A patch of protein surface that mixes greasy side chains with charges and exposed backbone makes conflicting demands: a binder must cover the nonpolar parts closely without stranding the polar ones away from water. Here the patch belongs to a thioesterase domain-containing protein from a Syntrophomonadaceae bacterium, and the binder is a 65-residue minibinder. Every structure and binding effect described is computed rather than measured.

Target sequence: MLDKINERAAGTFQDEVGIKIIEVDQGWAAGELLVEKRHLSQGQHLHAGMFPALASTTAVAGNIFSYPGQHFVAVSMSTSYIRAVDEGEIVRAEAQARSKGKTASVWQVDCYNKDRKLLAVMTIDFRIL

Starting binder: SAREKIAEAAEFARRNGMSEEVFQRLYRRFGDDADQLFGIVNFVLYFGLEDISDDDLRRLVRRRR

Substitutions are always in the binder. Each variant is built on and compared with the template, the best design so far.

## F12->V

F12, in the binder's first helix, rests against target G69. The modeled complex suggests that F12->V loosens binding greatly. Valine makes no steady target contact, probably because it is too short to reach the loop that the ring covered.

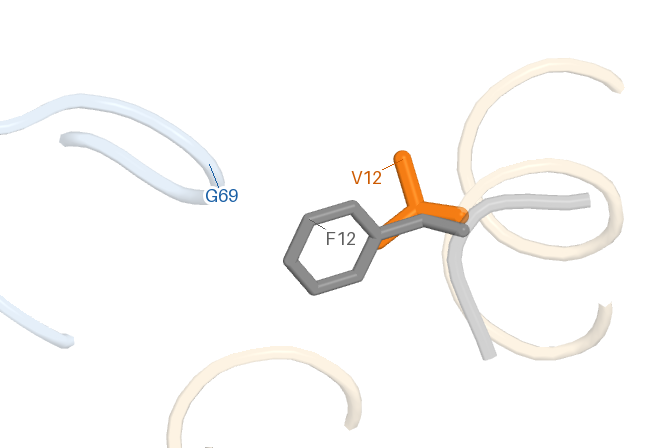
F12->V near target G69, with the old side chain gray, the new one orange and target residues blue. Each close-up shows one of several predicted models, with close polar atoms joined by dashes; a bond that most other predictions lack is treated as absent in the text.

## F43->W

F43, in the binder's third helix, nestles among target I5, V24, A61 and F65. For the F43->W variant, the interface is predicted to bind far worse. Tryptophan trades I5 for I64, suggesting that the larger ring cannot sit as phenylalanine does.

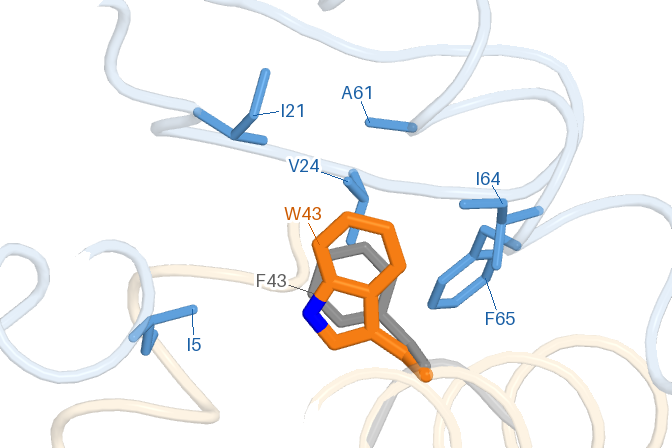
F43->W among target I5, I21, V24, A61, I64 and F65.

## F43->L/D51->E

F43 occupies that nonpolar hollow, while binder loop residue D51 forms a salt bridge with target K4. In this variant, the predicted interaction is weakened. Leucine reaches only V24 and A61, glutamate loses the bridge, and the binder shifts. Either substitution could be responsible.

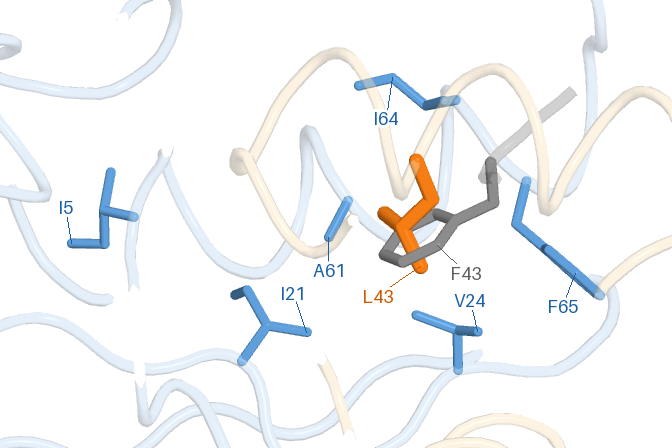
F43->L among target I5, I21, V24, A61, I64 and F65.

## Q36->W

Q36, in the third helix, hydrogen-bonds to target D25 and touches F65. As far as modeled binding goes, Q36->W is detrimental. Tryptophan lies against target D25, Q26 and F65 without the hydrogen bond. A bulky ring seems a poor partner for an acidic edge.

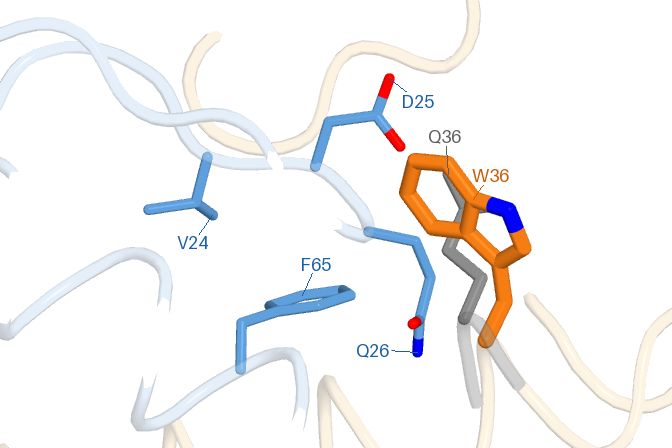
Q36->W beside target V24, D25, Q26 and F65.

## I40->F/G48->Y

I40, in the third helix, leans on target F65, and G48, in the following loop, grazes target R8. The model suggests that I40->F/G48->Y loosens binding. F40 adds target V24, but Y48 finds no steady partner, and binder F43 loses target A61. Added bulk may disturb neighboring contacts, though the two effects cannot be separated.

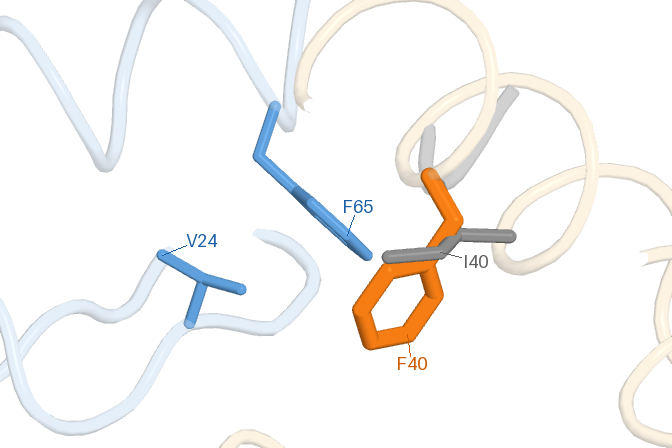
I40->F beside target V24 and F65.

## G39->L/D56->L

G39, in the third helix, brushes target Q26, F65 and P68. D56, in the fourth, touches target M1 and hydrogen-bonds to its backbone. This variant is expected to bind far worse. No reliable bound arrangement emerges. Leucine might crowd the space at 39, and its side chain cannot hydrogen-bond at 56.

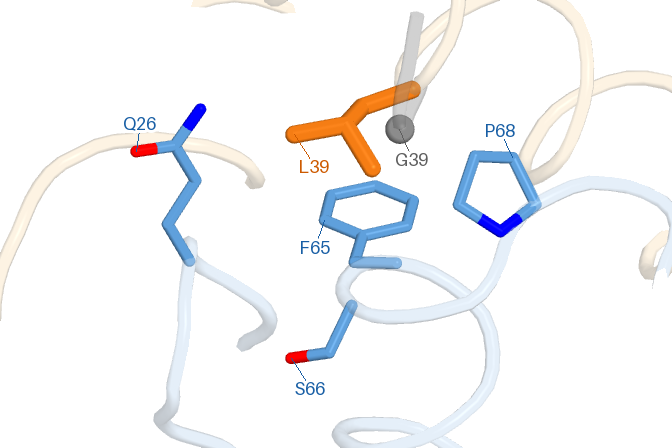
G39->L near target Q26, F65, S66 and P68.

## F38->H

F38, in the third helix, lies against target P68. In the F38->H variant, the computed interaction is strengthened. Histidine keeps the same contact, so the contacts do not explain the gain; a smaller, more polar ring may suit the edge of the site. This variant becomes the template.

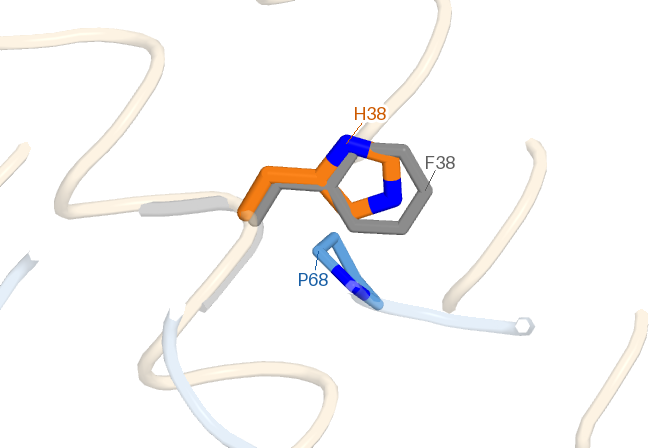
F38->H against target P68.

## I52->F

Binder loop residue I52 has no steady target contact. For predicted binding, I52->F is detrimental. The ring does reach target M1, and the reason for the decline is unclear. An added contact is not necessarily an improvement.

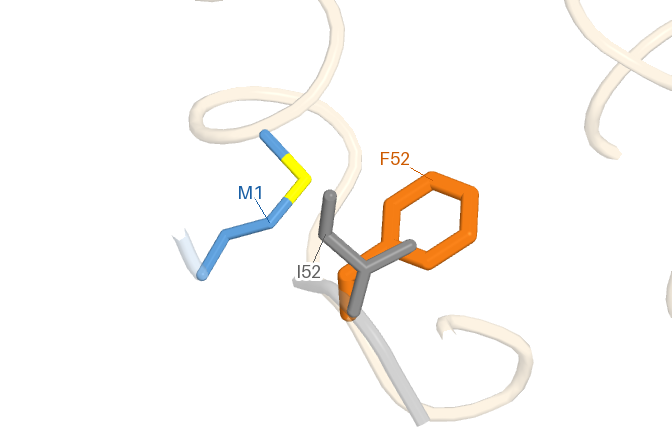
I52->F near target M1.

## L49->H

L49, in the same loop, sits against target K4 and I5. The modeling suggests that L49->H loosens binding sharply. The binder has no dependable placement. A polar ring is probably a poor match for I5 and the hydrocarbon stem of K4.

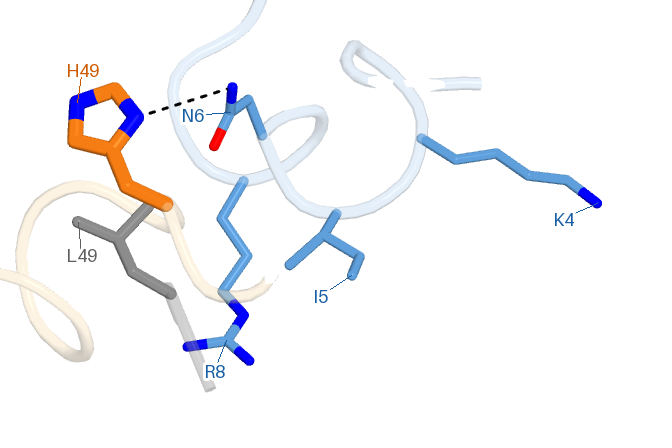
L49->H near target K4, I5, N6 and R8.

## F43->M/Y46->F

In the template, F43 touches target V24, A61 and F65, and Y46, a helical turn away, touches target I64. The F43->M/Y46->F interface is predicted to bind much worse. The model cannot place the binder with confidence. Losing the rigid ring at 43 is a plausible cause, but the missing hydroxyl at 46 may also matter.

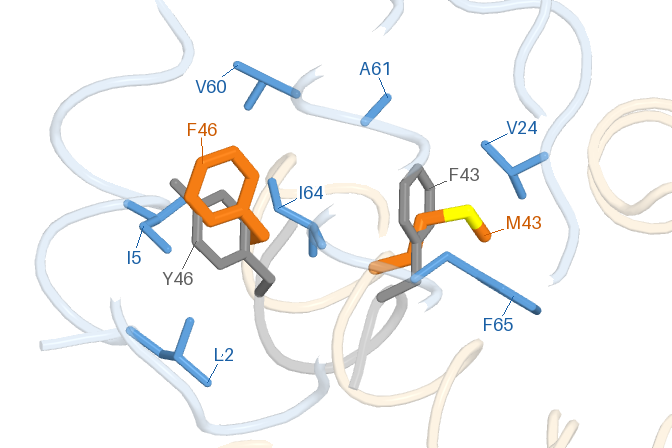
F43->M/Y46->F among target L2, I5, V24, V60, A61, I64 and F65.

## Q36->Y

Q36 still hydrogen-bonds to target D25 and touches F65. In the Q36->Y variant, the modeled interaction is weakened. Tyrosine preserves both contacts and adds target Q26, but binder D35 loses its backbone hydrogen bond to Q26. Like tryptophan, this large ring may disturb its neighbor.

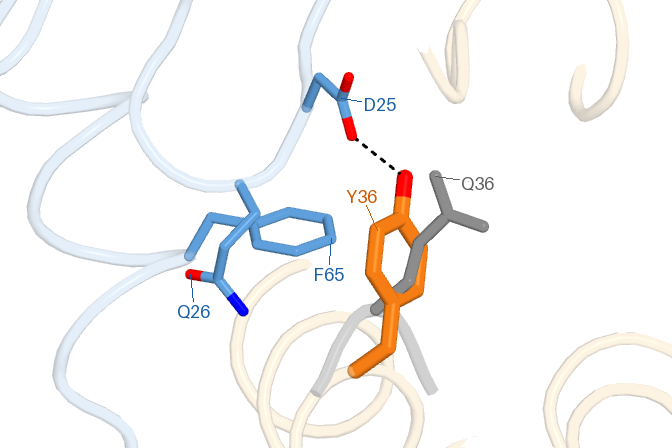
Q36->Y beside target D25, Q26 and F65.

## F43->W with H38 present

F43->W now replaces the ring touching target V24, A61 and F65 in the H38 template. For computed binding, it is again strongly detrimental. Tryptophan adds target I5, I21 and a hydrogen bond to the A61 backbone, yet binder Q36 and V61 lose target F65, and binder F47 loses I64. The larger ring apparently fits at its neighbors' expense.

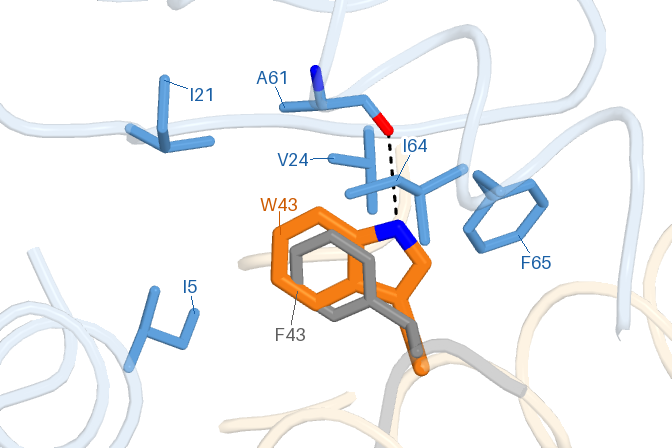
F43->W among target I5, I21, V24, A61, I64 and F65.

## N42->Q/L49->P

N42, in the third helix, hydrogen-bonds to the backbone of target I64 and touches P68, while L49 covers target K4 and I5. The prediction is that N42->Q/L49->P loosens binding greatly. No convincing complex forms. Glutamine may overshoot the backbone partner, or proline may distort the loop.

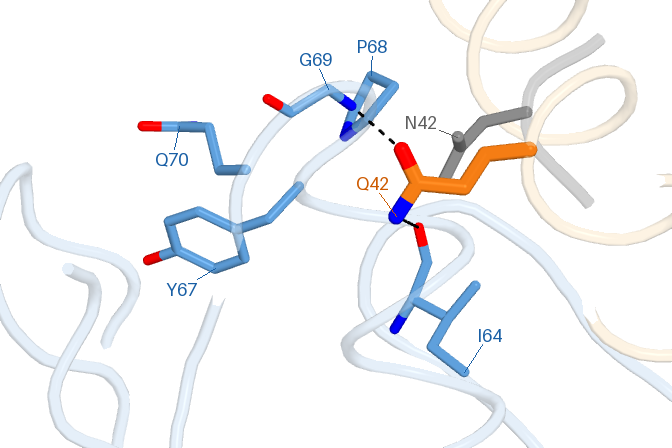
N42->Q near target I64, Y67, P68, G69 and Q70.

## Q36->H/L49->A

Q36 contacts target D25 and F65, and L49 contacts target K4 and I5. For this variant, the interface is expected to bind far worse. Histidine retains glutamine's contacts, whereas alanine keeps only I5, and binder F43 loses target A61 and F65. The shorter side chain at 49 is a likely contributor, though it is not tested alone.

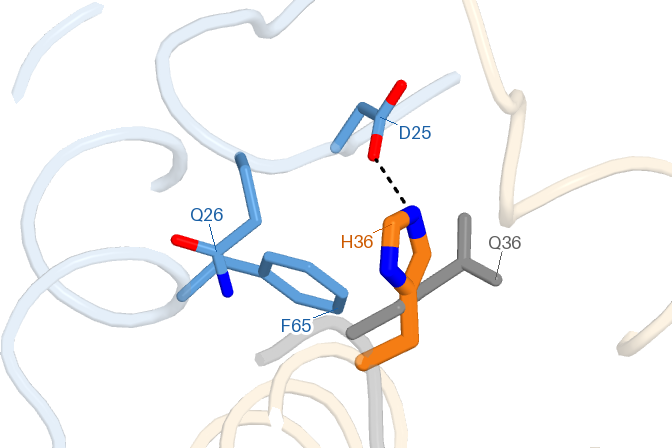
Q36->H beside target D25, Q26 and F65.

## I40->R

I40 rests on target F65. In the I40->R variant, the predicted interaction is severely weakened. The binder's position becomes uncertain, probably because a long, charged side chain is costly to bury against this nonpolar surface.

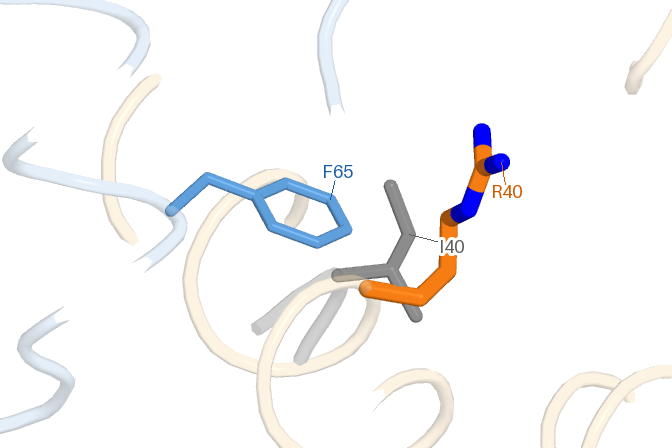
I40->R near target F65, with the variant laid onto the earlier design's pose.

## D35->G/Q36->R

D35, in the third helix, touches target Q26 and hydrogen-bonds to it through the backbone, while Q36 contacts target D25 and F65. As far as predicted binding goes, D35->G/Q36->R is beneficial. Glycine keeps the backbone bond, arginine forms a salt bridge with D25, and binder Y46 gains a backbone hydrogen bond to target R8. Removing a negative charge and adding a positive one plausibly suits D25, but neither substitution can take sole credit. Both join H38 in the template.

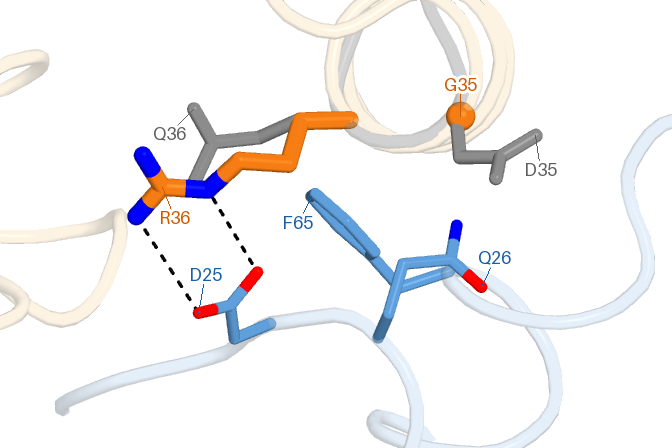
D35->G/Q36->R beside target D25, Q26 and F65.

## N42->S

N42 hydrogen-bonds to the backbone of target I64 and touches P68. The modeled complex suggests that N42->S loosens binding. Serine keeps both contacts, but binder F43 loses target F65 and binder F47 loses I64. The shorter side chain may make its bond only by shifting the helix.

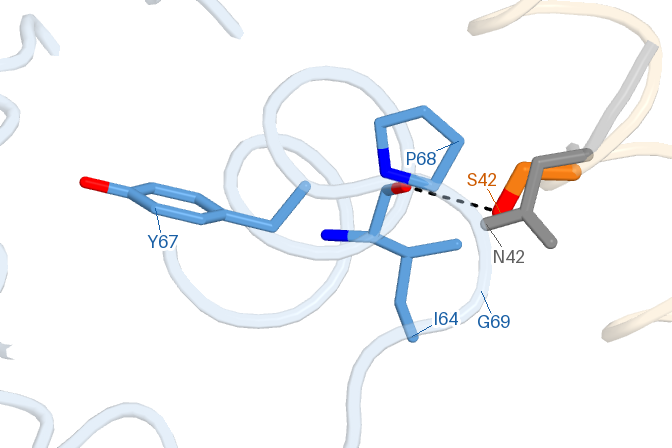
N42->S near target I64, Y67, P68 and G69.

## What this target wants

The best design carries D35->G/Q36->R/F38->H. It has a confidently modeled interface and is predicted to bind far better than the starting binder.

Final binder: SAREKIAEAAEFARRNGMSEEVFQRLYRRFGDDAGRLHGIVNFVLYFGLEDISDDDLRRLVRRRR

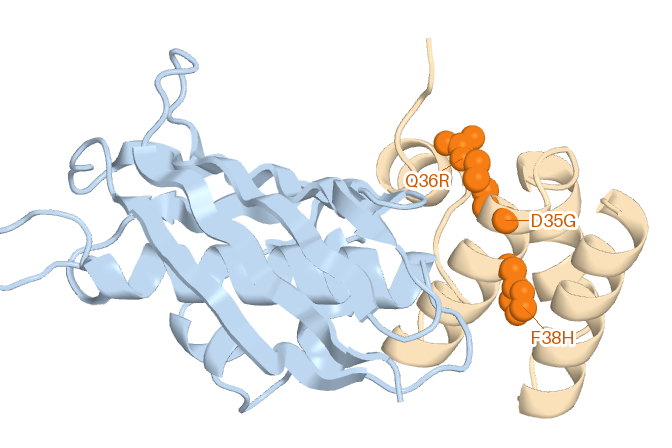
The final complex, with the target pale blue, the binder pale orange and side chains that differ from the start as orange spheres.

The predictions favor a closely fitted nonpolar center. Binder F43 sits among target I5, V24, A61 and F65, supported by I40 on target F65, Y46 and F47 on target I64, and L49 on target K4 and I5. Phenylalanine at 43 and leucine at 49 are preferred in every comparison, although several involve a second substitution. Binder F12 appears to need its reach to target G69.

Around that center, the models favor well-placed polar groups: asparagine at 42 for the target I64 backbone, histidine at 38 against target P68, and glycine at 35 together with arginine at 36 beside target D25 and Q26. Binder D56 also holds the backbone of target M1, and binder L60 and R62 make backbone hydrogen bonds with target V24, though none of these is tested alone.

The predictions argue against tryptophan at 43, large aromatic rings at 36 or 52, arginine at 40, histidine at 49, and shorter side chains at 12 or 42. On this surface, they favor matching size and charge over simply adding contacts.